Researcher: A proline in one of the target's loops sits in the middle of this site. The target is an NTF2 fold domain-containing protein from Pseudomonadaceae, and the binder is a 64-residue minibinder.

Target: MSKSALLLIPFIVGAANADSTCPETQASQAMAVTSSIHAIKIAKSAMLKIYEPEYLAGFEPFAAEKTNNIWHVHGTLLPEMLGGTPESEVCATTGEVLETYHSQ

Starting binder: RRVEYLAKVAPAERVDDEKLRRARERFAERLRALGARSMRASAFREDGFVYYDLDVTWPDDDDQ

How do they meet?

Modeller: That proline, P61, is surrounded by binder residues Y5, A7, F27, L31 and L54. The binder's first strand pairs with target F62 and reaches the helix carrying I37, I40 and K41. All structures and outcomes here come from computation, not from experiment. Each trial is compared with the template, the best design so far.

Researcher: In the first trial, does R30->F make the binder stick better?

Modeller: No, predicted binding is far worse. R30, on the binder's first helix, hydrogen-bonds to the backbone of target G58 and E60 and rests against L78. Phenylalanine's side chain cannot donate those bonds, which may be why the variant has no reliable placement.

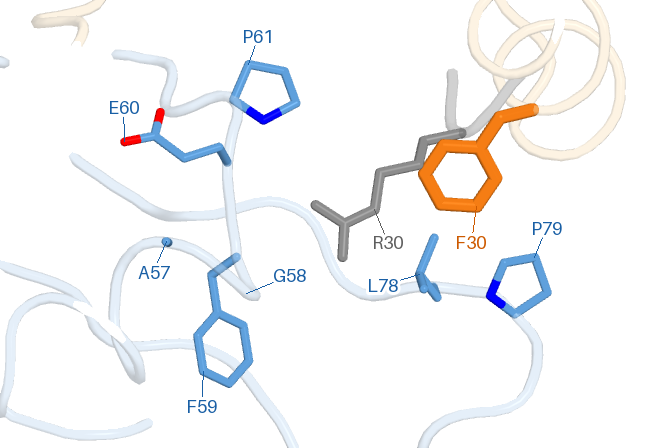
R30->F laid onto the earlier pose near target G58, E60 and L78, with the old side chain gray, the new one orange and target residues blue. Throughout, dashed lines are the polar contacts of just the one model drawn; the text counts only contacts that most of the models share.

Researcher: How would you describe the impact of E4->D with F27->K?

Modeller: Strongly negative, most likely. Binder E4, on the first strand, hydrogen-bonds to target S36 and touches I37, while F27, on the helix, covers target E60 and P61. Aspartate shortens the reach and lysine removes a ring. No convincing complex emerges, and either substitution could be responsible.

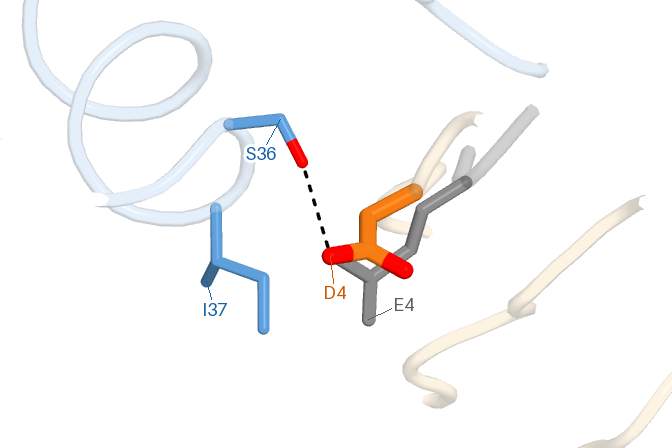
E4->D beside target S36 and I37.

Researcher: Is F27->V alone expected to increase affinity?

Modeller: No, a large decrease is expected, and the binding mode becomes uncertain. Valine is hydrophobic too, but probably too short to cover target E60 and P61 as the ring does.

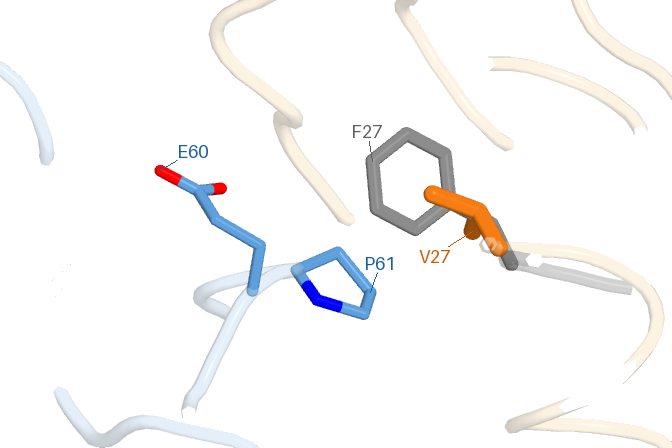
F27->V beside target E60 and P61.

Researcher: Does L6->I with F27->W improve binding, or is it a liability?

Modeller: It's a major predicted liability, leaving no trustworthy pose. Binder L6 nestles against target I37, I40 and K41, and its backbone pairs with F62. Isoleucine branches closer to the backbone and tryptophan enlarges the ring at 27, so either might fit poorly.

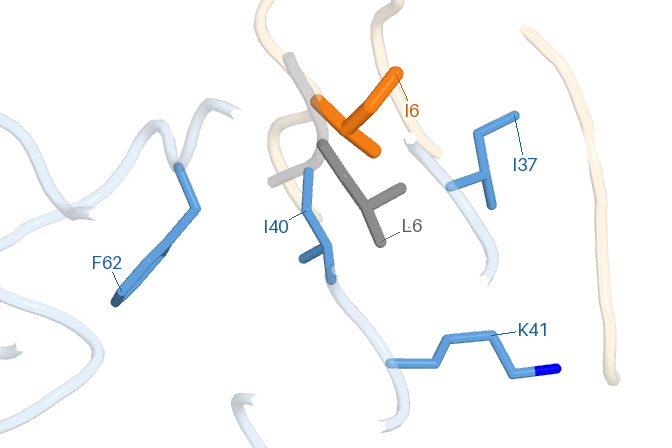
L6->I among target I37, I40, K41 and F62.

Researcher: Which way does E4->R shift affinity?

Modeller: Sharply downward, in the prediction, with no settled arrangement of the chains. A longer, positive side chain replaces the glutamate at target S36 and I37. Its size or its charge may be unwelcome on a helix that also carries K41.

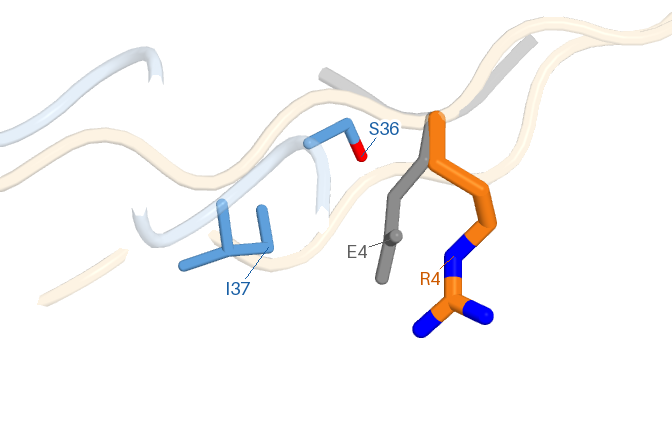
E4->R laid onto the earlier pose beside target S36 and I37.

Researcher: Would the binder bind better or worse after K8->Q?

Modeller: Better, by prediction, and this becomes the template. Position 8, on the first strand, keeps its backbone hydrogen bond to target E60, so the contacts don't explain the gain. Removing a positive charge near target K44 might help.

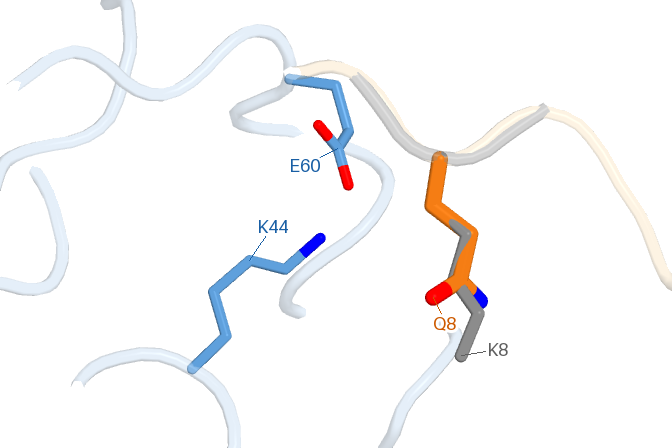
K8->Q near target K44 and E60.

Researcher: Do F27->Y and Y51->W together make it stick better?

Modeller: Yes, modelled binding improves, and both join Q8 in the template. Tyrosine keeps a ring against target E60. On the third strand, Y51 has no consistent contact, whereas W51 lies against target K41, plausibly because a broad ring suits lysine's long side chain. Binder F44 also gains contact with K41, and A7 with E60, while E4 loses its hydrogen bond to S36. Neither substitution can be credited alone.

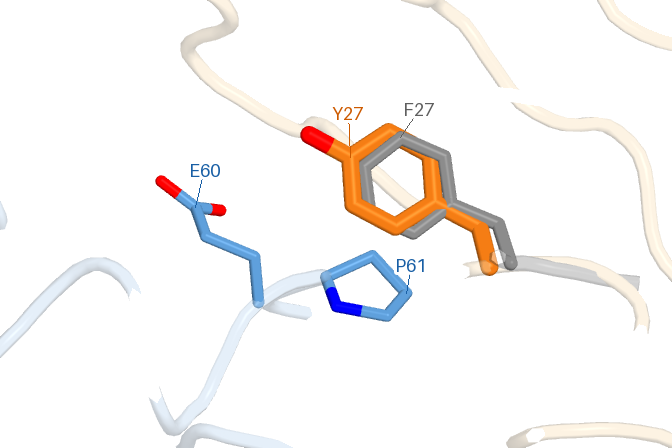
F27->Y beside target E60 and P61.

Researcher: What is the impact of A10->G with K19->V?

Modeller: Negligible, most likely, so the template stays. Neither position, on the first strand and first helix respectively, holds a lasting contact with the target before or after.

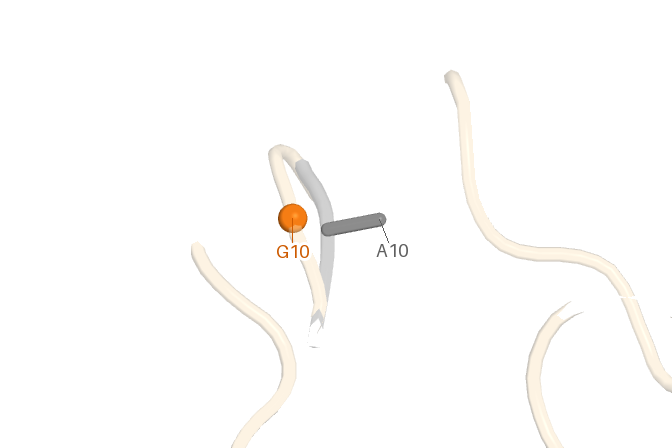
A10->G, with no target residue close enough to draw.

Researcher: Is Y5->M with L54->I expected to raise affinity?

Modeller: No, a steep drop is expected, and the binder cannot be placed with confidence. Its Y5 spreads over target P61, F62 and A63, and its L54 meets P61 from the third strand. Losing the flat ring or moving the leucine's branch could each loosen the fit around the proline.

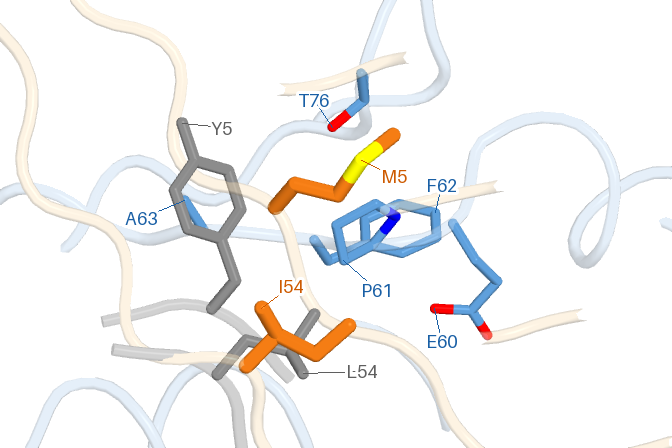
Y5->M and L54->I laid onto the earlier pose near target P61, F62 and A63.

Researcher: Is L6->V with A7->N an improvement or a liability?

Modeller: A serious liability in the prediction, with no dependable pose. Valine offers less reach toward target I37, I40 and K41. Asparagine puts a larger, polar group where binder A7 sits against target E60 and P61. Underfilling, crowding or both could be the cause.

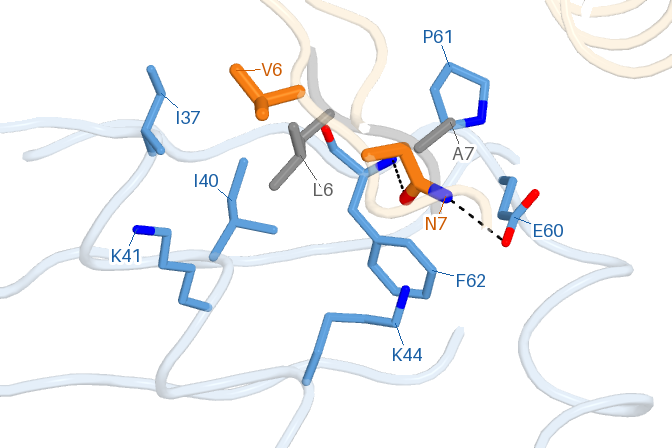
L6->V and A7->N near target I37, I40, K41, E60 and P61.

Researcher: Predict the direction of affinity after L31->R with A33->R.

Modeller: Downward; it likely falls a long way, and the docking is unresolved. On the binder's helix, L31 presses on target P61, while A33 only grazes P79. Long, charged side chains seem ill suited to these proline rings, though their separate effects are unknown.

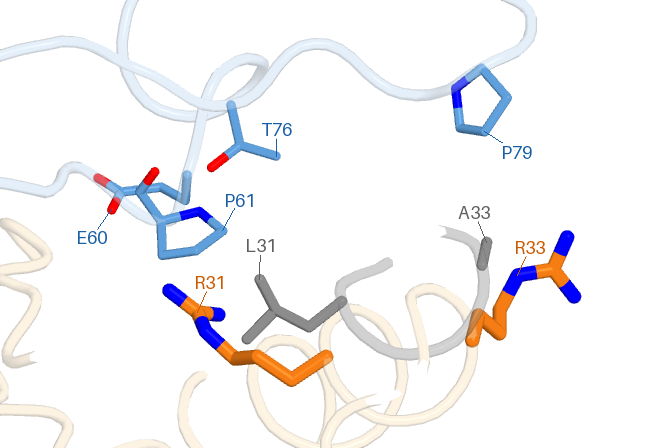
L31->R and A33->R near target P61 and P79.

Researcher: Better or worse after S42->D?

Modeller: Neither; predicted binding is similar, and the template is unchanged. Neither serine nor aspartate at this position on the second strand engages the target steadily.

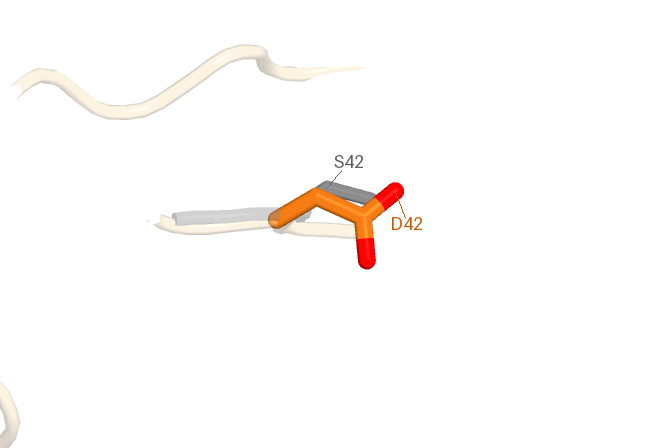
S42->D, with no target residue within drawing range.

Researcher: Does F49->Y make the binder stick better?

Modeller: No, computed binding stays roughly where it is, so F49 remains. This third-strand position has no persistent contact with either ring. Binder R30 picks up a hydrogen bond to the backbone of target T76, without evident benefit.

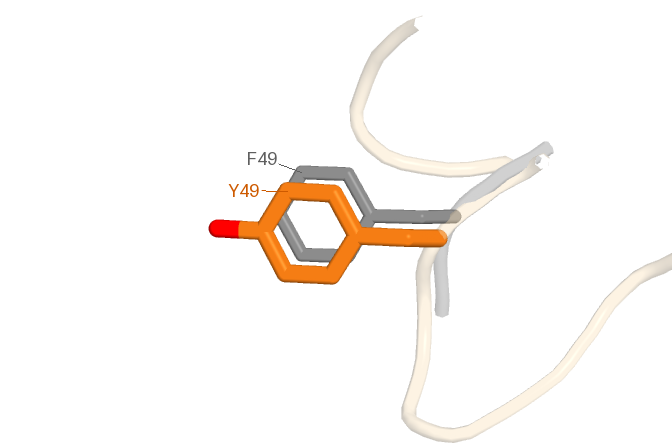
F49->Y, with no target residue near enough to show.

Researcher: How would you describe the impact of L6->E with Q8->F?

Modeller: Very negative, most likely. In the template, binder L6 fills the patch at target I37, I40 and K41, and Q8 now hydrogen-bonds to K44 as well as E60. The variant sits differently: E6 lies against target E65, a like charge, and F8 rests on P61 and A63. The pairing of position 6 with F62 is gone. A charge facing a hydrophobic patch could drive the shift, but so could losing the glutamine.

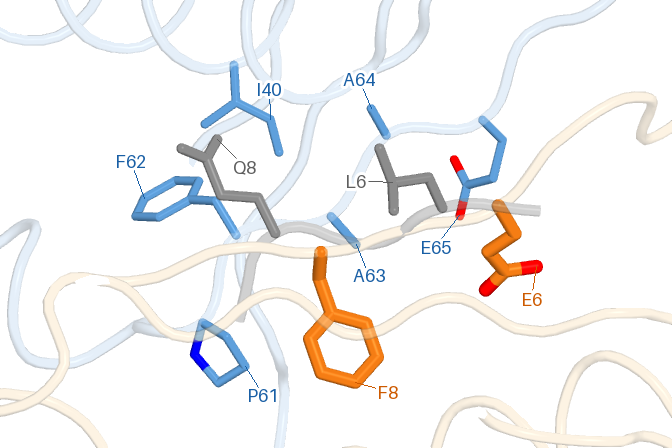
L6->E and Q8->F near target P61, A63 and E65, with the old binder laid onto the new pose.

Researcher: Is an increase in affinity expected from L34->R?

Modeller: No, a large decrease is expected, and no clear binding mode is found. L34, on the binder's helix, leans on target P79. That nonpolar ring presumably suits a compact hydrocarbon better than a charged group.

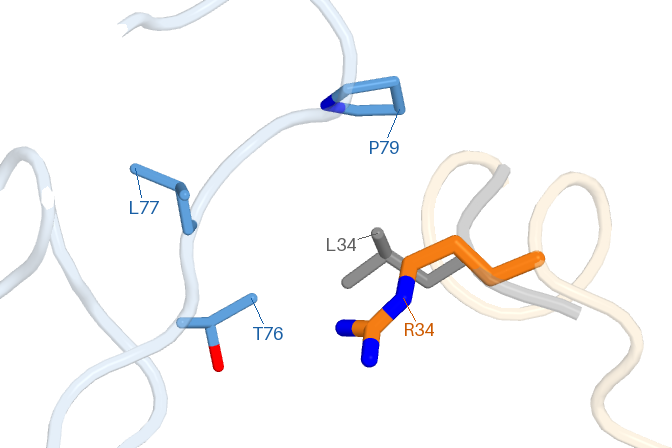
L34->R laid onto the earlier pose near target T76, L77 and P79.

Researcher: Does R30->Q with L34->E help, or is it a liability?

Modeller: It's a large predicted liability. The binder shifts, and neither new residue keeps a steady contact. Position 30 gives up target G58, E60 and L78, and position 34 gives up P79. Glutamine may lack arginine's reach, and glutamate is a poor partner for proline, but the two effects cannot be separated.

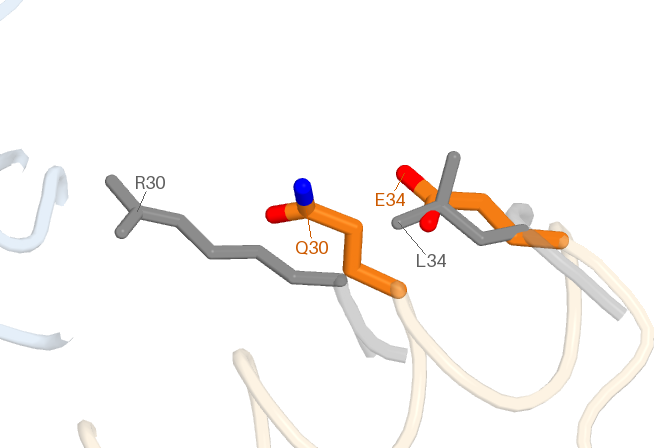
R30->Q and L34->E, with the old binder laid onto the new pose and no target residue close enough to draw.

Researcher: Which design is best overall?

Modeller: The one carrying K8->Q, F27->Y and Y51->W. It is predicted to bind far better than the start, with a confidently modelled interface.

Final binder: RRVEYLAQVAPAERVDDEKLRRARERYAERLRALGARSMRASAFREDGFVWYDLDVTWPDDDDQ

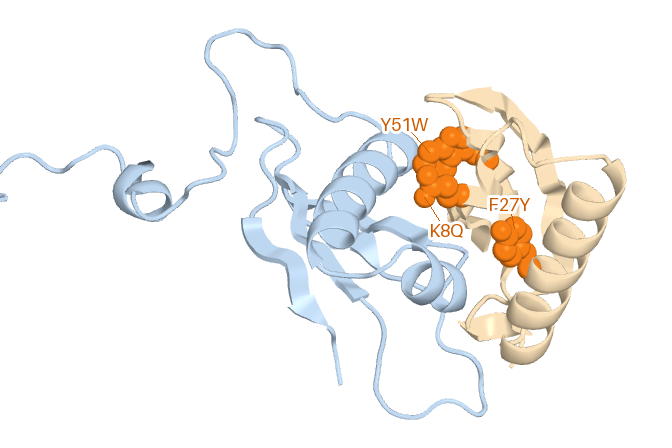
The final complex, with the target pale blue, the binder pale orange and side chains that differ from the start as orange spheres.

Researcher: What does this target want from a binder?

Modeller: The predictions favor a close, mostly nonpolar fit around target P61, from binder Y5, A7, L31 and L54. They favor strand pairing with target F62, with binder L6 against I37 and I40, though several of these positions are only tested in pairs. The binder's helix does best with phenylalanine or tyrosine at 27, arginine at 30 for the target's loop backbone, and leucine at 34 for P79.

Near the target's lysines, the favored design has neutral Q8 at K44, and aromatic F44 and W51 at K41, where binder E46 forms a salt bridge. The predictions argue against arginine at binder positions 4 or 34, valine at 27 and phenylalanine at 30, and more tentatively against charges at 6 or 31. The substitutions tried away from the interface make little predicted difference.